Biochemist: The site on the bacterial chemotaxis protein CheX sets a greasy strand edge beside a helix bearing acidic and polar side chains. How does a binder satisfy backbone hydrogen bonds, cover hydrocarbon and accommodate charge all at once? We have a 64-residue minibinder.

Target: MANVNFLNPFLRAVQEVLQMEVGLQVRRGDLTLQNSAYTTSSITTLLSMVGAVRGVVLYGMDQPMALKLVSTMLGQEQEEFDDLAQSGIAEMGNVITGLAATYLTEAGYTCNISVPTVISGSGTMISTLDFRRLVVPLHTDFGDMSIHLALREDQKHMRTKLMLNNAQEGQAHEVQPPAPTPENILQLV

Starting binder: MRKRYIIRYIDEDGEPQTIIIYQFTGPDGFNLDDEEVIELDYPEPVSAETLKKILDAIIRQQLQ

The two are predicted to dock like this:
């Protein structure tokens, strides 16, 4: 399920990329955990992760914010969410998520990301996820956006890592993890 | 190469809607000159559950 330990890599990455590419400061809002169907923002960028961390990451924003971001990045005004604007939003998602994955790998969670999917809707509602999401609103001078993390540790990958570490230190640290439950997963730190 | 899905449907309120999904595929993911456009037209009202299944099927291609 959602693991708050995966949050900080994404918050760092978003803040650093928006500062570097756009000169934009980010203020974090209140964290929520959401179940079931997701109603997309009008512009939603989705990437997946595989490896020690697996699942999906979503970045949501309205179209005016997306256009301000890409206009600033390109140095020219974008008034429609055309192919160039879509490509700019996809690349921003790719850069943010790639940097977050680098931070996760440095923390011992070796992982890779997919290429992005960008969803632009006029009907305003889709449902693409079957599991809980950690949702973080971000406030900026260009508007609000959100990060949605539906990420979990890959238990098979984590077991292999623990076994290798314990073999190096001998048998003194053989500890059986508790059986995973929804409550136990939410409390892992 | 990029795929563009243009999904035209009628929502549960009877209003025509459009969703556009851009998926990057292959080694030239951001090459806009290499694009396949796939149009999915649903002339009858589509429930929220059916729409979810359609979008999940498209999105799952990226997860495989």
């Amino acid at each position: 399920m959602a693991n708050v330990n995966f949050l900080n890599p994404f918050l760092r990455a978003v803040q650093e990329v928006l500062q570097m590419e756009v000169g934009l400061q980010v203020r974090r809002g209140d964290l929520t955990l959401q179940n079931s169907a997701y109603t997309t923002s009008s512009i939603t960028t989705l990437l997946s992760m595989v490896g020690a961390v697996r699942g999906v990451v979503l970045y949501g924003m309205d179209q005016p914010m997306a256009l301000k971001l890409v206009s600033t990045m390109l140095g020219q005004e974008q008034e429609e969410f055309d192919d160039l604007a879509q490509s700019g939003i996809a690349e921003m998602g790719n850069v943010i998520t790639g940097l977050a994955a680098t931070y996760l790998t440095e923390a011992g969670y070796t992982c890779n990301i997919s290429v992005p999917t960008v969803i632009s809707g006029s009907g305003t509602m889709i449902s693409t996820l079957d599991f809980r999401r950690l949702v973080v609103p971000l406030h900026t001078d260009f508007g609000d956006m959100s990060i949605h993390l539906a990420l979990r540790e890959d238990q098979k990958h984590m077991r292999t890592k623990l076994m290798l570490n314990n073999a190096q230190e001998g048998q003194a640290h053989e500890v059986q993890p508790p059986a995973p439950t929804p409550e136990n997963i939410l409390q892992l730190v | 190469m990029r795929k563009r899905y243009i999904i035209r449907y009628i929502d549960e309120d009877g209003e025509p809607q459009t969703i556009i999904i851009y998926q990057f595929t292959g080694p030239d993911g951001f090459n806009l000159d290499d694009e396949e456009v796939i149009e999915l037209d649903y002339p009858e009202p589509v429930s929220a559950e059916t729409l979810k299944k359609i979008l999940d099927a498209i999105i799952r291609q990226q997860l495989q």

Structural biologist: Every structure and binding effect we discuss is a computational prediction, not a laboratory measurement. The binder's second strand pairs with the target's strand at V118 and S120, while binder R2 and R4 form salt bridges with target D83. Each variant is compared with the parent sequence, the best design so far.

Biochemist: Take F24Y/A48G. Strand residue F24 touches target Q86, A90, V115 and P116; helical A48 has no steady partner. Is the variant predicted to hold on more tightly?

Structural biologist: Seemingly not; its grip stays similar. Y24 keeps those contacts and hydrogen-bonds to Q86 and, backbone to backbone, P116. G48 stays unengaged. The hydroxyl appears tolerated, but neither edit is kept.

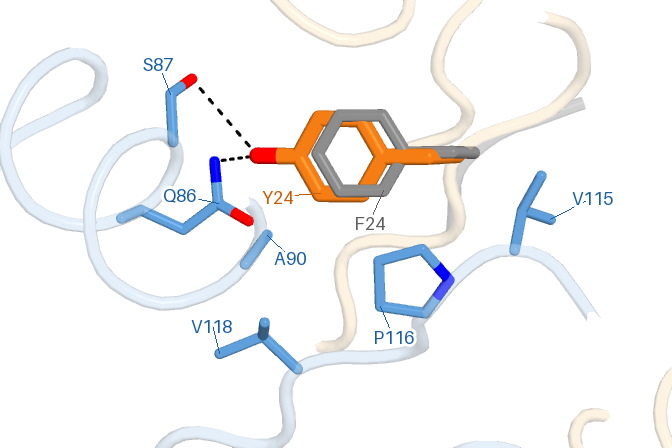
F24Y near target Q86, A90 and P116, with the old side chain gray, the new one orange and target residues blue. Throughout, dashed lines are the polar contacts of just the one model drawn; the description keeps to bonds found in a majority of the models.

Biochemist: In G29L, the original loop glycine makes no lasting target contact. Is this a predicted upgrade or downgrade?

Structural biologist: A large upgrade, giving a new parent sequence. L29 nestles against target A90, E91, N94 and P116, and makes a backbone hydrogen bond with S87. Leucine probably covers surface between helix and strand that glycine cannot.

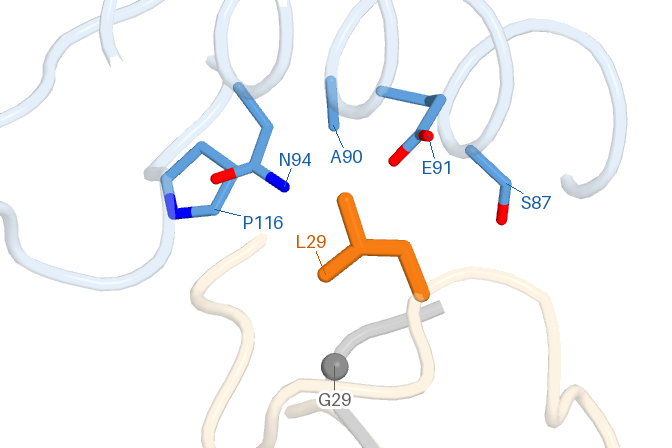
G29L with target S87, A90, E91, N94 and P116.

Biochemist: Q23D/F30L changes strand residue Q23, touching target A179, and loop residue F30, against target L74, L84, S87, G88 and E91. Does it sacrifice predicted strength?

Structural biologist: Yes, heavily, and no reliable binding arrangement emerges. Glycine in the target helix leaves room for a broad ring, which leucine may fill poorly, although the new aspartate could also contribute.

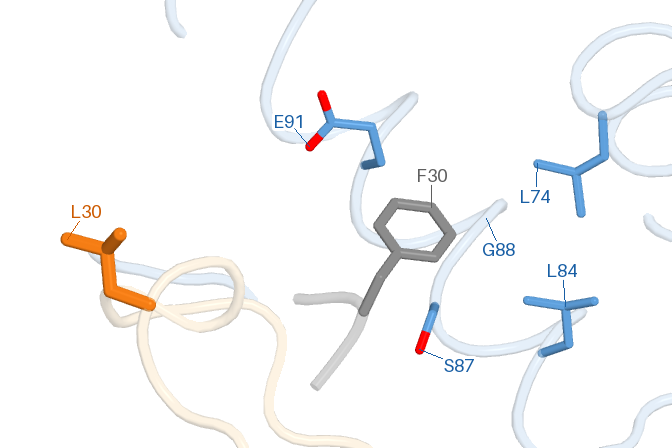
F30L overlaid on the parent's pose, with target L74, L84 and G88.

Biochemist: F24L/L29P replaces the ring against target S87, A90 and V115, and the leucine beside it. Which is predicted to bind more tightly, variant or parent?

Structural biologist: The parent. The binder shifts: L24 loses V115, and P29 retains only target S87 and E91. Binder R2 also loses its salt bridge. Both smaller side chains plausibly leave surface uncovered.

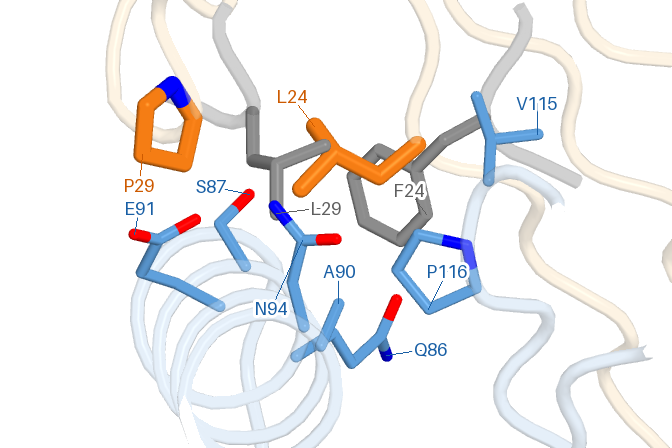
F24L/L29P with target S87, A90, E91 and P116.

Biochemist: Y42V/Q61K involves the target's C-terminal tail: loop residue Y42 touches its L186 and V189, helical Q61 its P180. Does the modelled grip tighten?

Structural biologist: Seemingly yes, and both edits carry forward. V42 leaves the target, while K61 rests against V189 and hydrogen-bonds to its backbone. Other tail contacts disappear, so the contacts don't readily explain the gain.

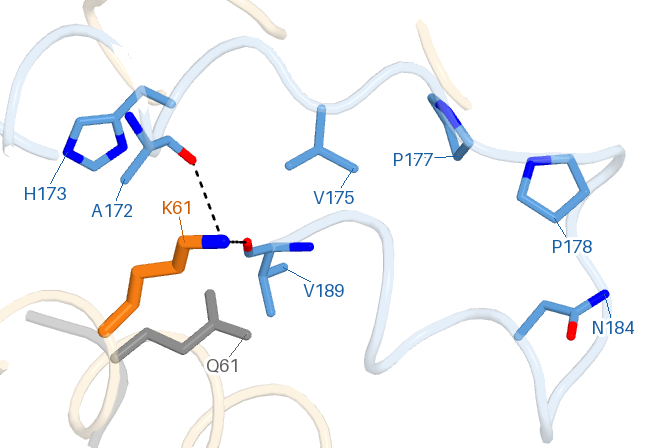
Q61K with target tail residues including P177, N184 and V189.

Biochemist: Consider I21L/Q23T on the pairing strand. I21 lies against target I119, and Q23 grazes target P116 and T117. Upgrade or downgrade in the predictions?

Structural biologist: A steep downgrade. L21 still meets I119 and T23 meets T117, but binder F24 loses its backbone bond to P116. Leucine favors strands less than isoleucine, which may disturb the pairing, though neither edit is isolated.

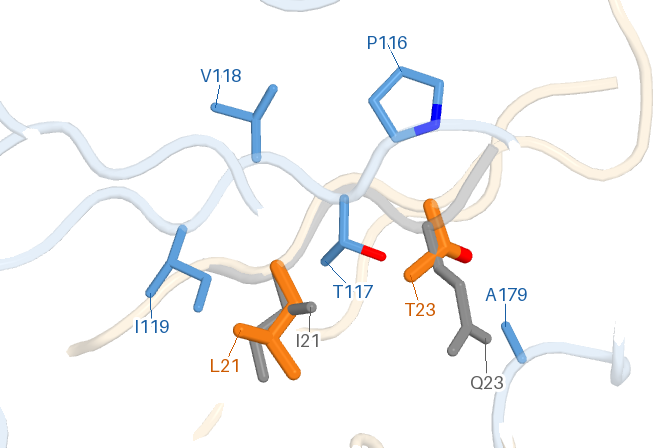
I21L/Q23T with target P116, T117 and I119.

Biochemist: F24Y/L29G alters neighbors that both touch target A90 and P116. Is predicted strength sacrificed?

Structural biologist: Yes, severely, with no dependable placement for the binder. Since tyrosine was tolerated earlier and adding L29 helped greatly, losing that leucine is the likelier cause.

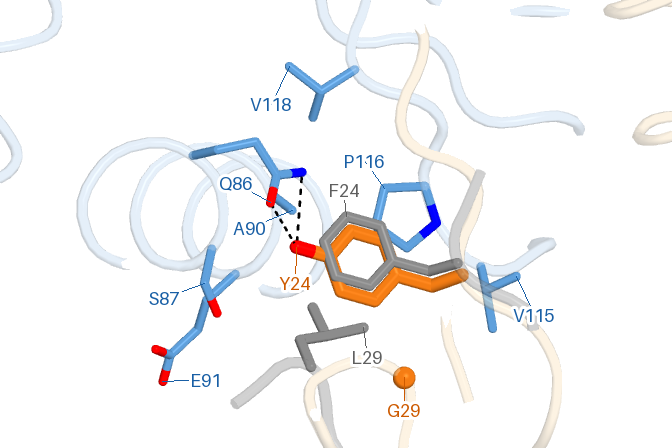
F24Y/L29G with target S87, A90, E91 and P116.

Biochemist: Y5S removes a first-strand tyrosine that hydrogen-bonds to the backbone of target L188. Which sequence is expected to bind more tightly?

Structural biologist: Neither; they look equivalent, so the parent stays. S5 finds no partner, and binder K61 lets go of target V189. These tail contacts therefore seem dispensable.

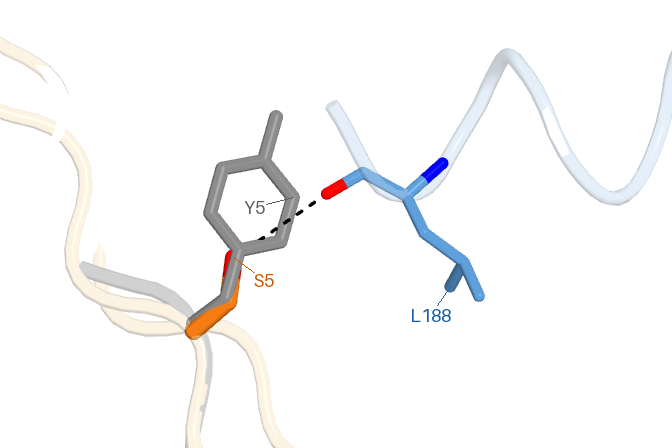
Y5S with target L188.

Biochemist: In Y22F/I54L, strand residue Y22 touches target Q86 and V118, hydrogen-bonding to both; helical I54 touches target I185. Is the predicted hold tighter?

Structural biologist: Seemingly not; it loosens. F22 preserves the packing and the backbone bond to V118 but loses the hydrogen bond to Q86. L54 additionally reaches target V189. The missing hydroxyl is a plausible cause, though I54L may contribute.

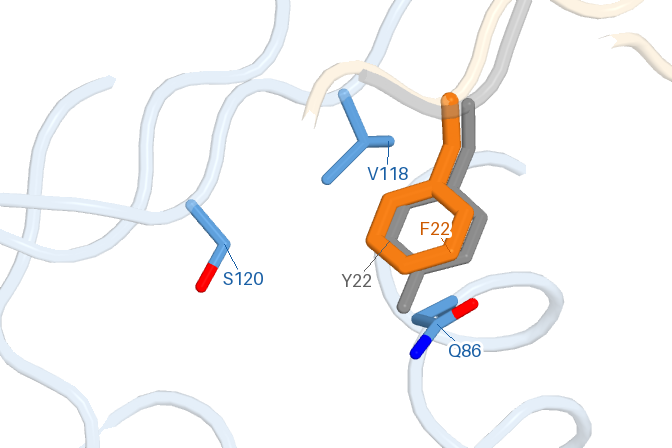
Y22F with target Q86, V118 and S120.

Biochemist: With F24L/L40F, F24 starts against target A90, V115 and P116, and loop residue L40 against target I185. Is the prediction an upgrade or a downgrade?

Structural biologist: A major downgrade, without a credible bound structure. Leucine at 24 again accompanies a loss, suggesting that a flat ring fits better, but added bulk at 40 could matter too.

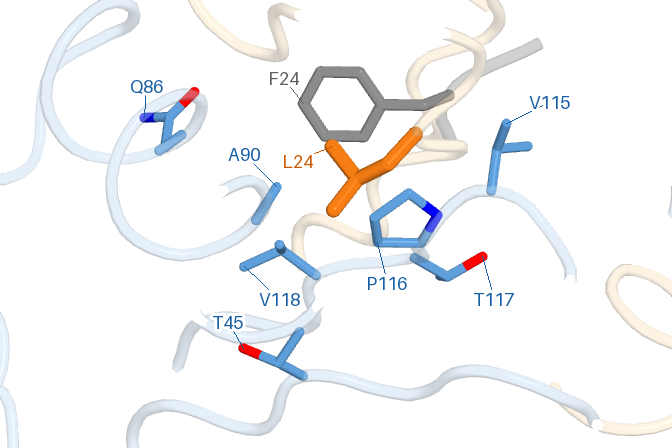
F24L overlaid on the parent's pose, with target A90, V115 and P116.

Biochemist: I21R/F24L changes that same ring and the isoleucine against target I119. Does it cost predicted strength?

Structural biologist: Yes, a great deal, and the binder's position becomes uncertain. Arginine would put charge against hydrocarbon, probably compounding the loss of the ring.

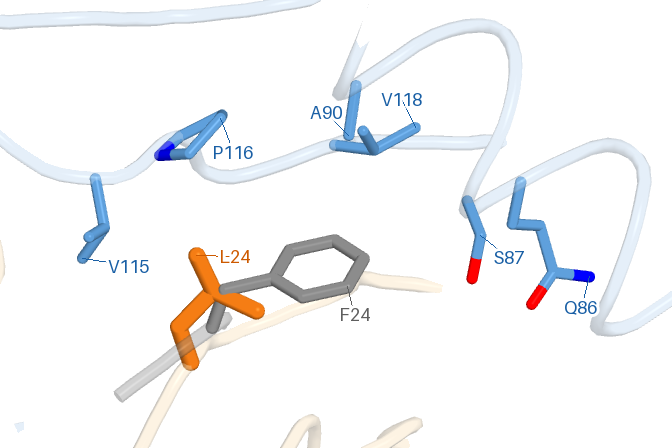
F24L overlaid on the parent's pose, with target Q86, A90 and P116.

Biochemist: L29G/F30L alters the loop, where L29 touches target A90, E91, N94 and P116, and F30 spans target L74, L84, S87, G88 and E91. Which is modelled as tighter, variant or parent?

Structural biologist: The parent, by far. G29 has no lasting contact and L30 only brushes S87. The loop apparently needs its hydrophobic bulk to grip the helix.

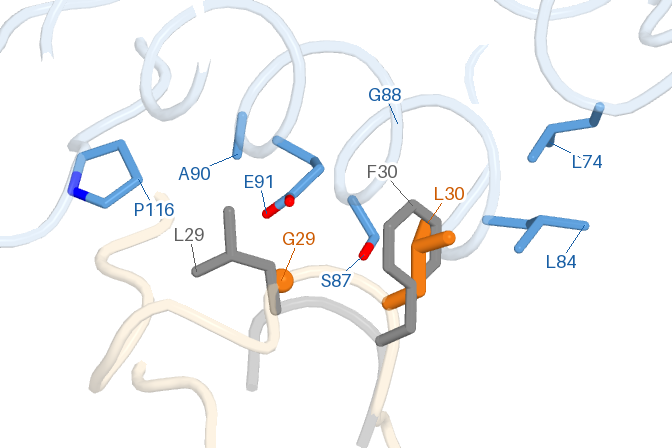
L29G/F30L with target L84, S87, A90 and E91.

Biochemist: In F24Y/L40H, F24 again starts against target A90, V115 and P116, and L40 against target I185. Is this variant predicted to grip more firmly?

Structural biologist: Seemingly yes, and it becomes the parent sequence. Y24 lies against target S87, A90 and P116, hydrogen-bonding to both the side chain and backbone of S87, while H40 disengages. Tyrosine may help by keeping the ring while satisfying polar groups on the helix.

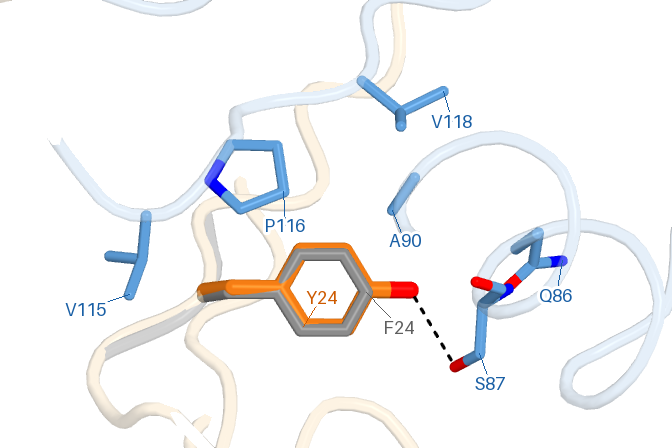
F24Y with target S87, A90 and P116.

Biochemist: H40L/A48K changes two residues without steady target partners. A predicted upgrade or downgrade?

Structural biologist: Neither; a sideways move, and it isn't kept. L40 and K48 also stay clear. Restoring leucine with little effect points toward Y24 for the preceding gain, though A48K clouds the comparison.

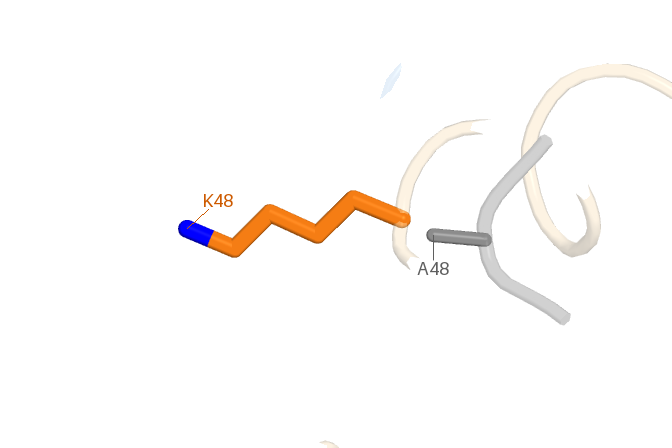
A48K, with no target residue near enough to draw.

Biochemist: Q17E/Q23L sits on the pairing strand: Q17 hydrogen-bonds to target S122, and Q23 skims target P116 and T117. Is computed strength sacrificed?

Structural biologist: No, it is preserved, and the parent stays. The binder shifts, E17 keeps the S122 bond, and L23 meets T117. Glutamate can accept a hydrogen bond as glutamine does, and position 23 seems not to require glutamine.

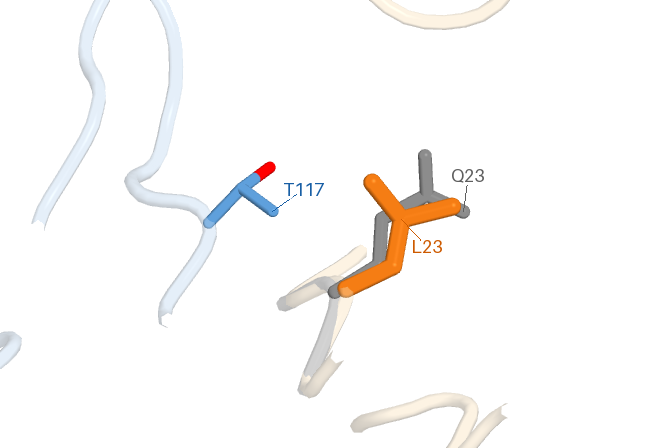
Q23L with target T117, the parent overlaid on the variant's pose.

Biochemist: F30Q/I59S replaces the ring against target L84, S87, G88 and E91, and a helical isoleucine against target L46 and L129. Which sequence has the stronger predicted binding?

Structural biologist: The parent, by a wide margin; the variant can't be placed reliably. Polar groups probably serve both hydrophobic patches badly, although their effects can't be separated.

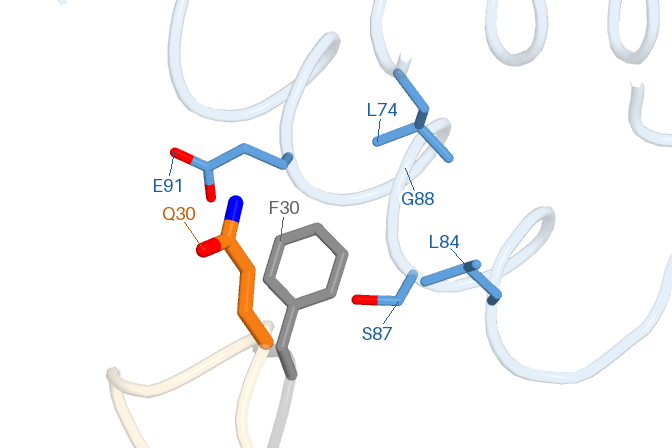
F30Q with target L84, S87, G88 and E91.

Biochemist: In the binder's helix, L51N/D56Y changes L51, which grazes target T124, and D56, which touches target L129. Does the expected hold tighten?

Structural biologist: Seemingly not; it weakens. N51 hydrogen-bonds to the backbone of target G123, and Y56 touches target L129 and E183. Added contacts don't explain a loss; perhaps asparagine destabilizes the helix.

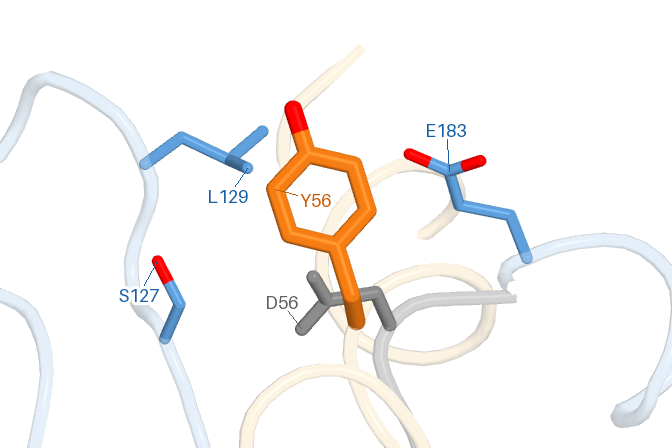
D56Y with target S127, L129 and E183.

Biochemist: In I19P/I20A, I19 lies against target I119 and T124, and I20 pairs its backbone with target S120. Is that modelled as an upgrade or a downgrade?

Structural biologist: A large downgrade, leaving no trustworthy complex. Proline lacks an amide hydrogen and alanine favors strands less than isoleucine, so the pairing strand probably deforms.

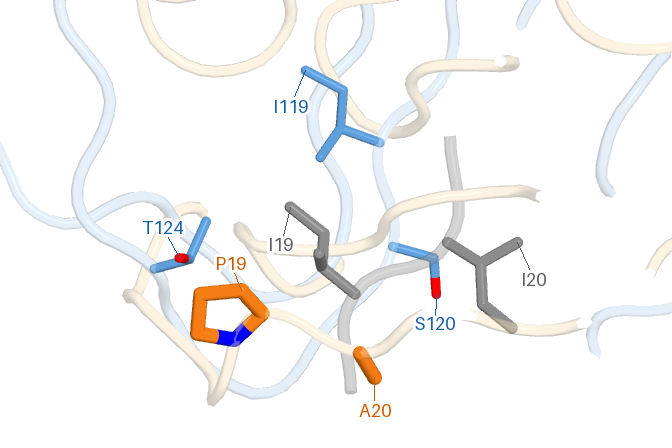
I19P/I20A overlaid on the parent's pose, with target I119, S120 and T124.

Biochemist: Which design comes out best overall?

Structural biologist: The one carrying F24Y/G29L/L40H/Y42V/Q61K. It is predicted to bind far better than the start, with a confidently modelled interface.

Final binder: MRKRYIIRYIDEDGEPQTIIIYQYTGPDLFNLDDEEVIEHDVPEPVSAETLKKILDAIIRKQLQ

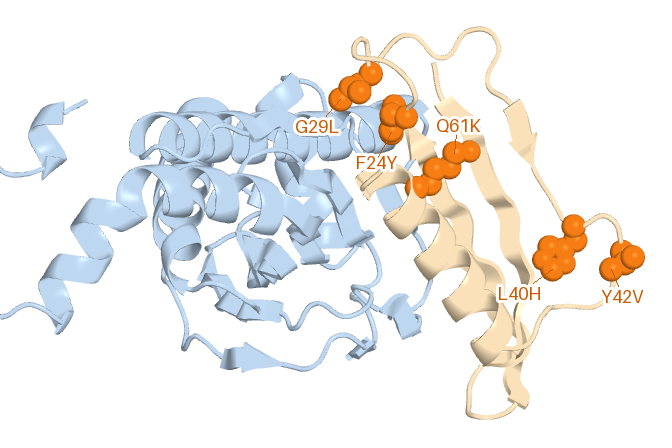
The final complex, with the target pale blue, the binder pale orange and side chains that differ from the start as orange spheres.

Biochemist: So what does this target want from a binder?

Structural biologist: The predictions favor an intact strand, with binder positions 20, 22 and 24 paired to target S120, V118 and P116, and isoleucines at 19 and 21 covering target I119. Tyrosines at binder 22 and 24 supply rings plus hydrogen bonds to target Q86 and S87. In the loop, leucine at 29, the clearest single gain, and phenylalanine at 30 cover the target helix. Binder R2 and R4 complement target D83, while binder L55 and I59 cover target I126, L46 and L129.

The predictions disfavor shrinking binder 24, 29 or 30, putting proline in the pairing strand, and making hydrophobic contacts polar or charged, though most of that evidence comes from paired edits. Contacts with the target's tail appear to offer little.